The target is a DUF2188 domain-containing protein from Luteimonas.

Target sequence: MTQGTTHIEVWPDGEGGWTVTRDRIVDGCFNEMMAANDYASACARRAQRAGLVVTLRTLRWEPSPSAAA

Starting nanobody: QVQLVESGGGSVQAGGSLRLSCAASGNTSNIELIGWFRQAPGKEREGVAALSTALEITYYADSVKGRFTVSLDNAKNTVYLQMNSLKPEDTALYYCAAIAEGPSPTEISLRDANYWGQGTQVTVSA

The predicted pose of the binder on its target:
Amino acid sequence: MTQGTTHIEVWPDGEGGWTVTRDRIVDGCFNEMMAANDYASACARRAQRAGLVVTLRTLRWEPSPSAAA
Amino acid sequence: QVQLVESGGGSVQAGGSLRLSCAASGNTSNIELIGWFRQAPGKEREGVAALSTALEITYYADSVKGRFTVSLDNAKNTVYLQMNSLKPEDTALYYCAAIAEGPSPTEISLRDANYWGQGTQVTVSA
Repeated sequence: MTQGTTHIEVWPDGEGGWTVTRDRIVDGCFNEMMAANDYASACARRAQRAGLVVTLRTLRWEPSPSAAA
Repeated sequence: QVQLVESGGGSVQAGGSLRLSCAASGNTSNIELIGWFRQAPGKEREGVAALSTALEITYYADSVKGRFTVSLDNAKNTVYLQMNSLKPEDTALYYCAAIAEGPSPTEISLRDANYWGQGTQVTVSA
């Protein structure tokens, strides 16, 4: 049995928006993180149903820790 | 394993410009994010600018947007930071930092980069 792998990543776009990639190719662009996360999760679920091994990762840009505190 | 070497630091007067370089060597094909942090005496280290190597998306701290530009020369595995309109508050030790592919299963942040350079000093006098 052969099982393929796909990598889904959620990236901030640097302007307050979010980009979803699949295997390093842009698959969607979103204004809200929640929308990007929902899209990526749906992609991951569809890929799993197609028999693929899926990795799902989120990248964060956090230049200043004081804003988060 | 990745090695990062910064260069291009120095002293300038306010309003001046400097260009920092970060040469990456070793297993550089695994680098996913590379960028610049800075730390002034008595302050916490802060992110300045970063670049996604695969997507070529750039990220900037609000304090440097419009003044600093990060760019990548893939042929040289070198990331540049062009710093224009420098202010005394830009005075800091500037570090190159990189995330190479690691076993981080769900979340990746440049703040927790696994490779760091030694730093290059930038001093901006009034």

All structures and binding effects here are inferred by computation rather than measured.

The first mutant changes the binder's Thr58 to Ile and Tyr59 to Glu in CDR2, and Ile108 to Leu in CDR3 (numbering is sequential along each chain). The starting design, our initial reference, has no reliable docking position from which to read contacts. The predicted verdict is a loss. The mutant cannot be placed reliably either, leaving the cause open.

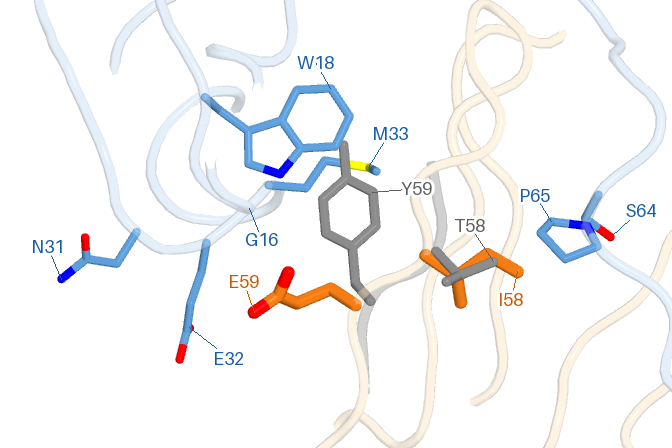
Tyr59 to Glu and Thr58 to Ile with target Trp18 and Met33, the old binder overlaid on the new pose (old side chains gray, new orange, target residues blue). Throughout, dashed lines are the polar contacts of just the one model drawn; the text goes by what most predictions agree on, which may be fewer bonds.

Next come Leu33 to Arg in CDR1, Tyr59 to Trp and Leu110 to Ser, again with no known contacts beforehand. Predicted affinity declines from the reference. No trustworthy complex emerges to explain why.

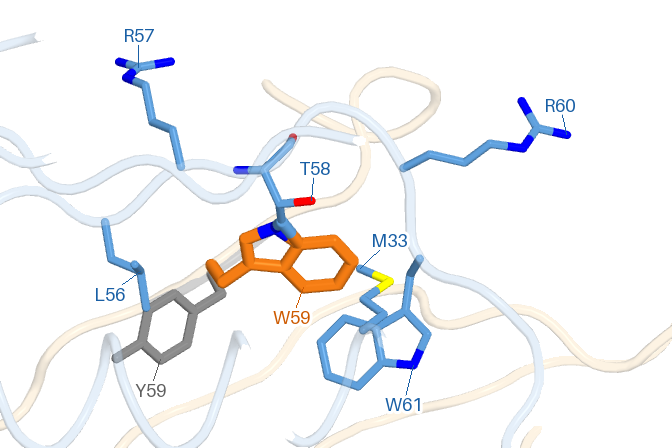
Tyr59 to Trp with target Arg57, Arg60 and Trp61, the old binder overlaid on the new pose.

Thr106 to Gly and Ile108 to Val shrink two CDR3 side chains of the still unplaced binder. Given this pair, the model expects improved binding, and the mutant becomes the reference. Gly106 makes backbone-to-backbone hydrogen bonds with target Leu56 and Thr58, as Val108 does with target Thr58 and Arg60. This resembles strand pairing, and smaller side chains may let the backbones approach.

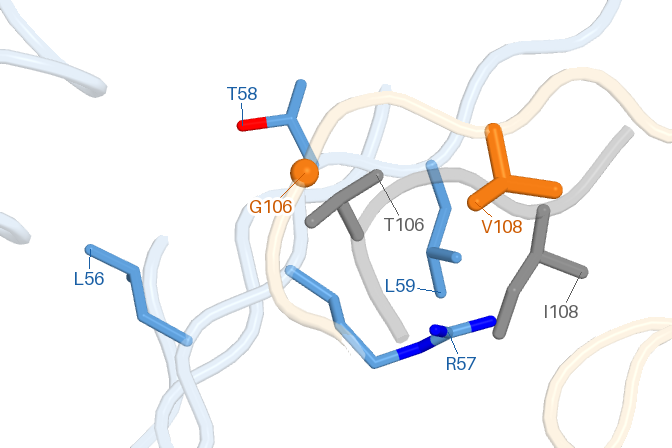
Ile108 to Val and Thr106 to Gly beside target Leu56 through Leu59.

The following mutant combines Glu32 to Arg, Ala100 to Ser, Val108 to Ala and Ser109 to Leu. Glu32 salt-bridges target Arg57, which Ala100 grazes, while Val108 pairs with the strand and Ser109 hydrogen-bonds to target Glu62. The computed verdict is a loss. Arg32 bridges to target Glu9 instead but sits near target Arg24, probably a poor electrostatic trade. Ala108 keeps the pairing, Ser100 gains a backbone hydrogen bond to target Arg57, and Leu109 rests on target Arg60 and Glu62.

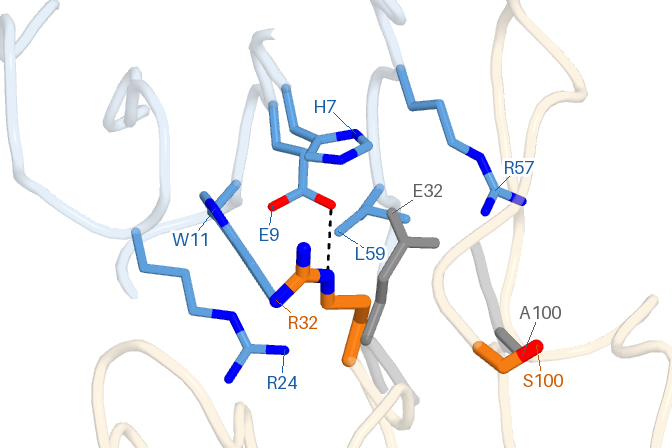
Glu32 to Arg and Ala100 to Ser with target Glu9, Arg24 and Arg57.

Now take Ser29 to Arg, Ser52 to Asp, Pro105 to Phe and Ser109 to Thr. In order, the old residues brush the target's Arg24, rest on its Trp11, graze its Leu56 and hydrogen-bond to its Glu62. Modelled affinity falls below the reference, and the docking becomes uncertain. A charge against the tryptophan could be costly, though nothing isolates it.

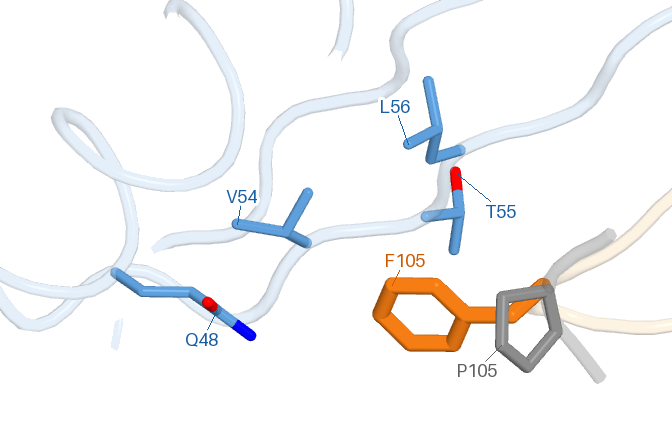
Pro105 to Phe near target Val54, Thr55 and Leu56.

Another mutant carries Glu32 to Asp, Ser52 to Phe, Ala54 to Leu and Pro103 to Tyr. Glu32 bridges to target Arg57, Ser52 and Ala54 touch target Trp11, and Pro103 has no steady partner. The model expects greatly improved binding, and all four are carried forward.

Phe52 spreads across the target's Trp11, Pro12, Leu59, Arg60 and Trp61, while Asp32 bridges both its Arg24 and Arg57. Leu54 lies against target Trp11 and Thr21, and Tyr103 only skims target Arg57. The binder's Tyr59 also shifts its hydrogen bond from the backbone of target Pro12 to that of Gly14. Covering a largely hydrophobic patch and pairing charges better are plausible reasons, but the credit belongs to the set.

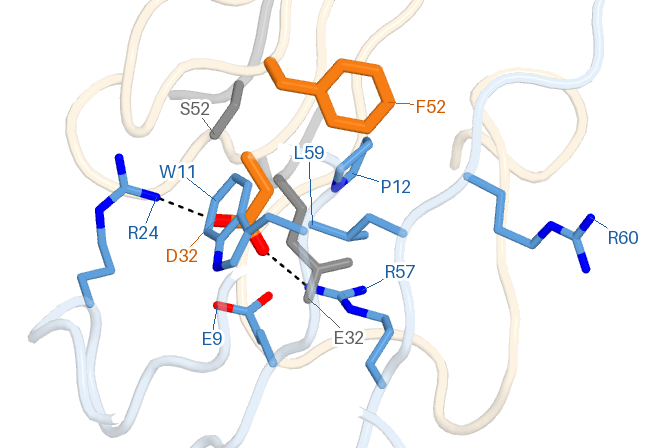
Glu32 to Asp and Ser52 to Phe with target Trp11, Arg24, Arg57 and Leu59.

In CDR3, Gly102 to Asn, Ser104 to Thr and Ser109 to Thr come together. The first two old residues make faint contacts around target Arg57, and Ser109 leans on target Glu62. The predicted verdict is a gain, making this the reference. Asn102 forms a backbone hydrogen bond to target Arg57 as Ala100 loses one, Thr104 stays marginal, and Thr109 touches target Arg60 as well as Glu62. That extra packing may help, although Thr109 also appeared in an earlier losing mutant.

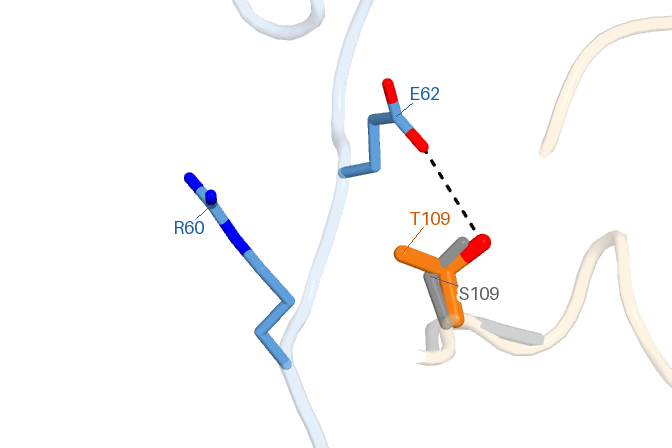
Ser109 to Thr with target Arg60 and Glu62.

Tyr59 to Ile and Tyr103 to His replace two tyrosines. Tyr59 lies on target Pro12, Gly14 and Trp61 and hydrogen-bonds to the Gly14 backbone, while Tyr103 now rests on target His7 and Thr55. Predicted affinity drops far below the reference, with no dependable binding geometry. Isoleucine has neither the ring nor the hydroxyl, a likely cost, but the histidine may contribute too.

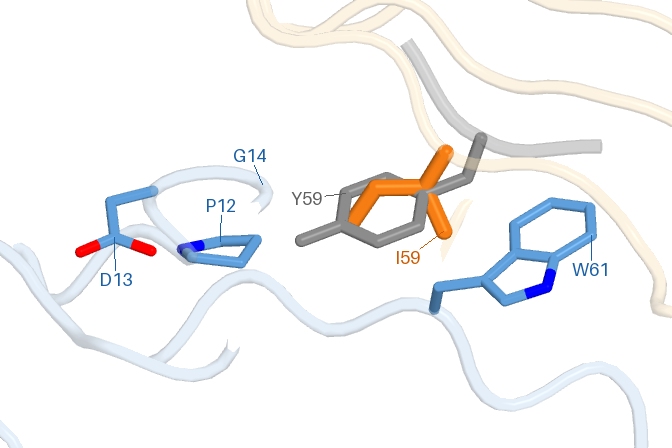
Tyr59 to Ile with target Pro12, Gly14 and Trp61.

Consider Ile57 to Leu, Asn102 to Asp, Thr104 to Leu and Leu110 to Ile. Ile57 touches target Asp13, Asn102 bonds to target Arg57, and Thr104 and Leu110 graze target Arg57 and Arg60 respectively. Binding is expected to be much diminished. Asp102 keeps its bond, Leu57 adds target Gly14 and Ile110 meets target Trp61, but Tyr59 loses its hold on Gly14. Disturbing that tyrosine may outweigh the new packing.

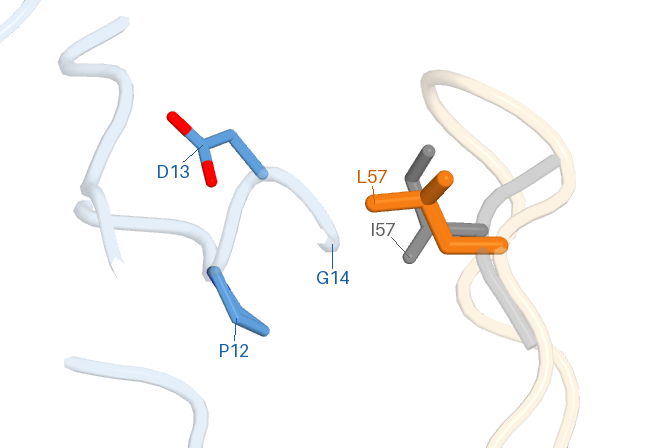
Ile57 to Leu beside target Pro12, Asp13 and Gly14.

Ile57 to Asn and Glu107 to Val alter the contact with target Asp13 and a salt bridge to target Arg60. The computed verdict is neutral, so the reference stays. Asn57 hydrogen-bonds to the backbone of target Pro12, and Val107 still touches Arg60 without the charge pairing. The effects may cancel, or both may be small.

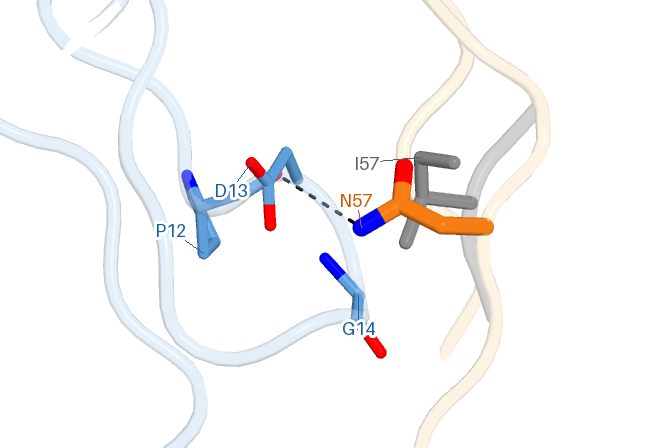
Ile57 to Asn with target Pro12, Asp13 and Gly14.

Ile57 to Asn then appears with Glu101 to Arg. Ile57 sits on target Asp13, while Glu101 has no lasting contact. Predicted affinity declines from the reference. Asn57 bonds as before, but Arg101 lies on target His7 near the positive Arg24, and both Asp32 and Asn102 lose their bonds to target Arg57. Added positive charge is the likelier culprit.

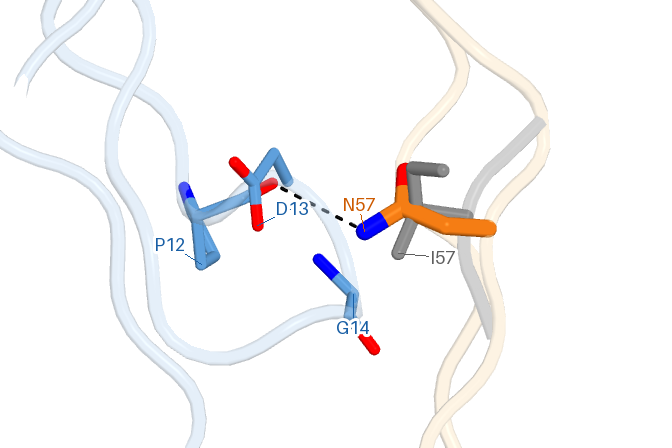
Ile57 to Asn alongside target Pro12 through Gly14.

The next set is Phe52 to Trp, Thr53 to Asn and Ile99 to Tyr. Phe52 covers the patch around target Trp11 and Trp61, Thr53 hydrogen-bonds to target Arg24, and Ile99 brushes target Arg57. The model expects far weaker binding and cannot settle on a complex. All three side chains grow, so crowding is a reasonable guess.

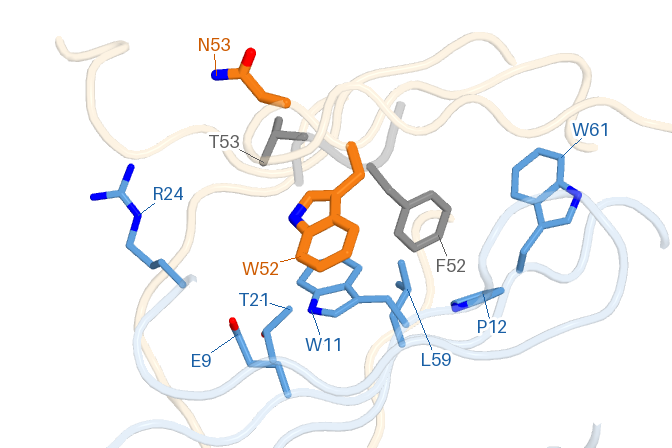
Phe52 to Trp and Thr53 to Asn with target Trp11, Arg24 and Trp61.

Leu33 to Val, Glu101 to Arg and Glu107 to Val follow. Of the old residues, only Glu107 has a steady partner, target Arg60. The predicted verdict is a large loss. That salt bridge goes, Val33 just reaches target Leu59, and Arg101 presses on target Arg24, which loses its hydrogen bond with Thr53. Repulsion again seems involved, perhaps compounded by Val108 losing contact with target Leu59.

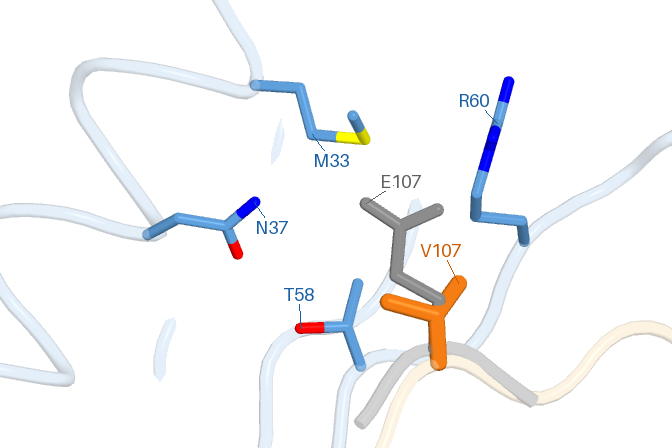
Glu107 to Val with target Thr58 and Arg60.

Glu101 to Arg and Glu107 to Val recur with Pro105 to Ser, where the proline lightly touches target Leu56 and Arg57. Modelled affinity is lower than the reference's. Ser105 hydrogen-bonds to the backbone of target Leu56, but Arg101 again crowds target Arg24, and the Thr53 bond and Glu107 salt bridge are lost. The milder decline could reflect either gaining Ser105 or keeping Leu33.

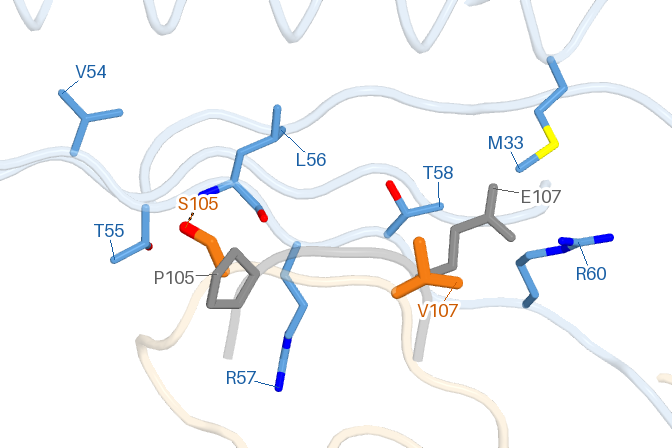
Glu107 to Val and Pro105 to Ser with target Leu56 and Arg60.

Then come Phe52 to Tyr, Tyr59 to Pro, Pro105 to Ile and Leu110 to Ile. Both old aromatics contact target Pro12 and Trp61, whereas Pro105 and Leu110 hardly reach the target. Given these mutations, expected binding is much diminished. Tyr52 adds hydrogen bonds to the backbone of target Arg60 and Trp61, but Pro59 retains only the Trp61 contact. Losing Tyr59's grip probably matters, and proline may also distort the binder's backbone.

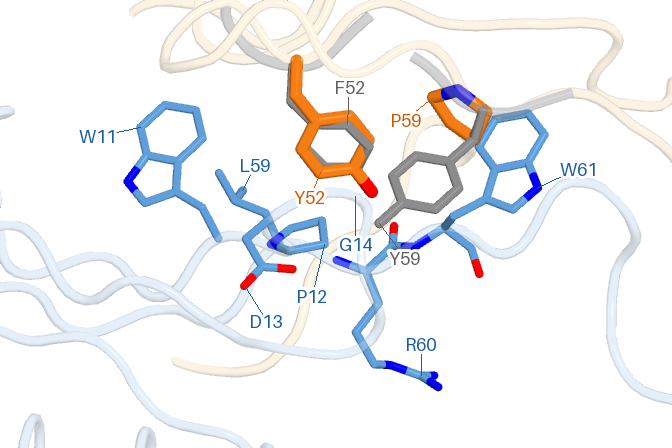
Phe52 to Tyr and Tyr59 to Pro with target Trp11, Pro12, Gly14 and Trp61.

A different mutant has Phe52 to Ser, Thr53 to Val, Ile99 to Leu and Glu107 to Thr. The old residues respectively cover the target's tryptophan patch, bond to its Arg24, skim its Arg57 and bridge to its Arg60. The computed verdict is a heavy loss. Ser52 reaches only target Trp11, Val53 has no stable partner, Thr107 cannot pair charges, and Tyr59 loses its hydrogen bond. Together these losses plausibly explain the drop.

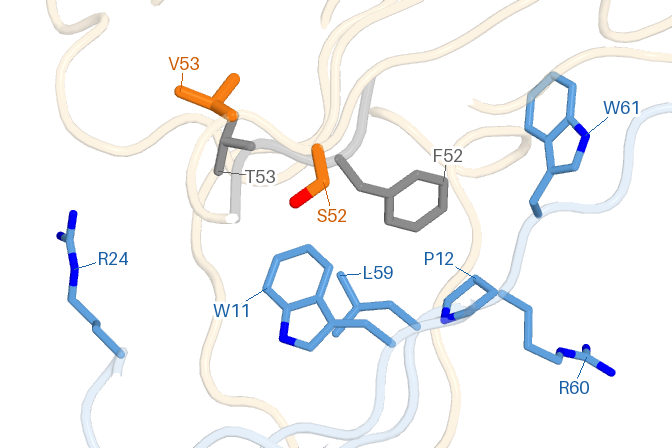
Phe52 to Ser and Thr53 to Val with target Trp11, Arg24 and Trp61.

Take Ile31 to Leu, Tyr59 to Asp, Asn102 to Ser and Pro105 to Gly. Tyr59 holds the target's loop at Gly14 and Asn102 bonds to its Arg57, while the other two make only glancing contacts. Predicted affinity falls steeply, and the binder's placement becomes unreliable. Aspartate removes the ring and could repel target Asp13, while glycine may loosen CDR3.

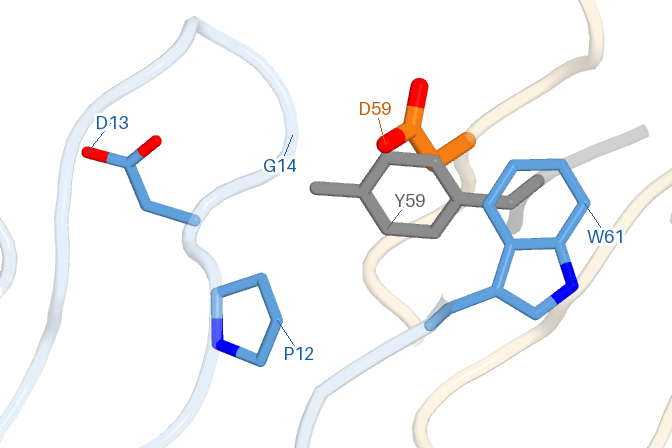
Tyr59 to Asp with target Pro12, Asp13, Gly14 and Trp61.

Ile31 to Glu, Asp32 to Tyr, Ile57 to Leu and Tyr103 to Ser span all three CDRs. Ile31 grazes target Arg24, Asp32 bridges target Arg24 and Arg57, Ile57 touches target Asp13, and Tyr103 lies on target His7 and Thr55. The model expects far poorer binding and offers no convincing complex. Removing the acid between the arginines is one likely cause.

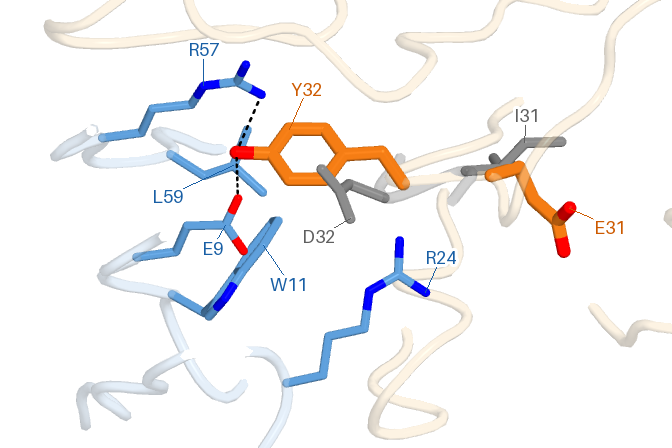
Asp32 to Tyr and Ile31 to Glu with target Glu9, Arg24 and Arg57.

The best design overall is the seventh mutant, which accumulates Glu32 to Asp, Ser52 to Phe, Ala54 to Leu, Gly102 to Asn, Pro103 to Tyr, Ser104 to Thr, Thr106 to Gly, Ile108 to Val and Ser109 to Thr. It is predicted to bind far better than the start, with moderate confidence in its interface.

Final sequence: QVQLVESGGGSVQAGGSLRLSCAASGNTSNIDLIGWFRQAPGKEREGVAALFTLLEITYYADSVKGRFTVSLDNAKNTVYLQMNSLKPEDTALYYCAAIAENYTPGEVTLRDANYWGQGTQVTVSA

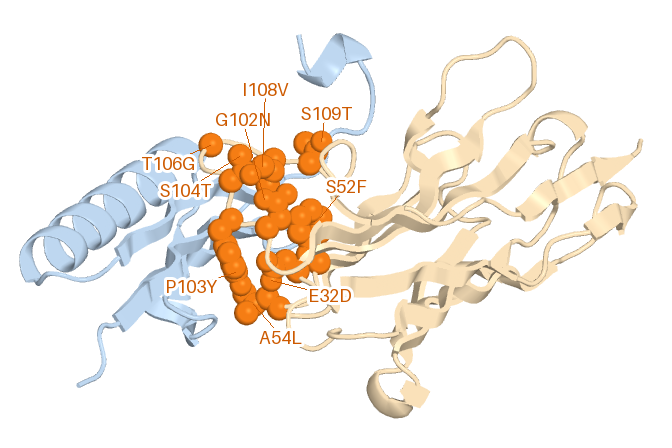
The final complex, with the target pale blue, the binder pale orange and side chains that differ from the start as orange spheres.

For this target, the predictions favor a CDR3 that pairs with the target strand from Leu56 to Arg60, using glycine at binder position 106 and valine at 108. Alongside, Tyr103 covers target His7 and Thr55, and Thr109 meets target Arg60 and Glu62. In CDR2 they favor phenylalanine at 52 against target Trp11 and Trp61, leucine at 54 beside it, and tyrosine at 59 for both packing and a hydrogen bond to target Gly14. A short acid at binder position 32 suits target Arg24 and Arg57, with Thr53 offering Arg24 another polar partner.

The predictions disfavor arginine at binder positions 32 and 101, and every mutant that replaces Phe52 or Tyr59 fares worse. Positions 57 and 107 show some latitude, at least for asparagine and valine together. Since all the mutations come in groups, each single-position preference remains an inference.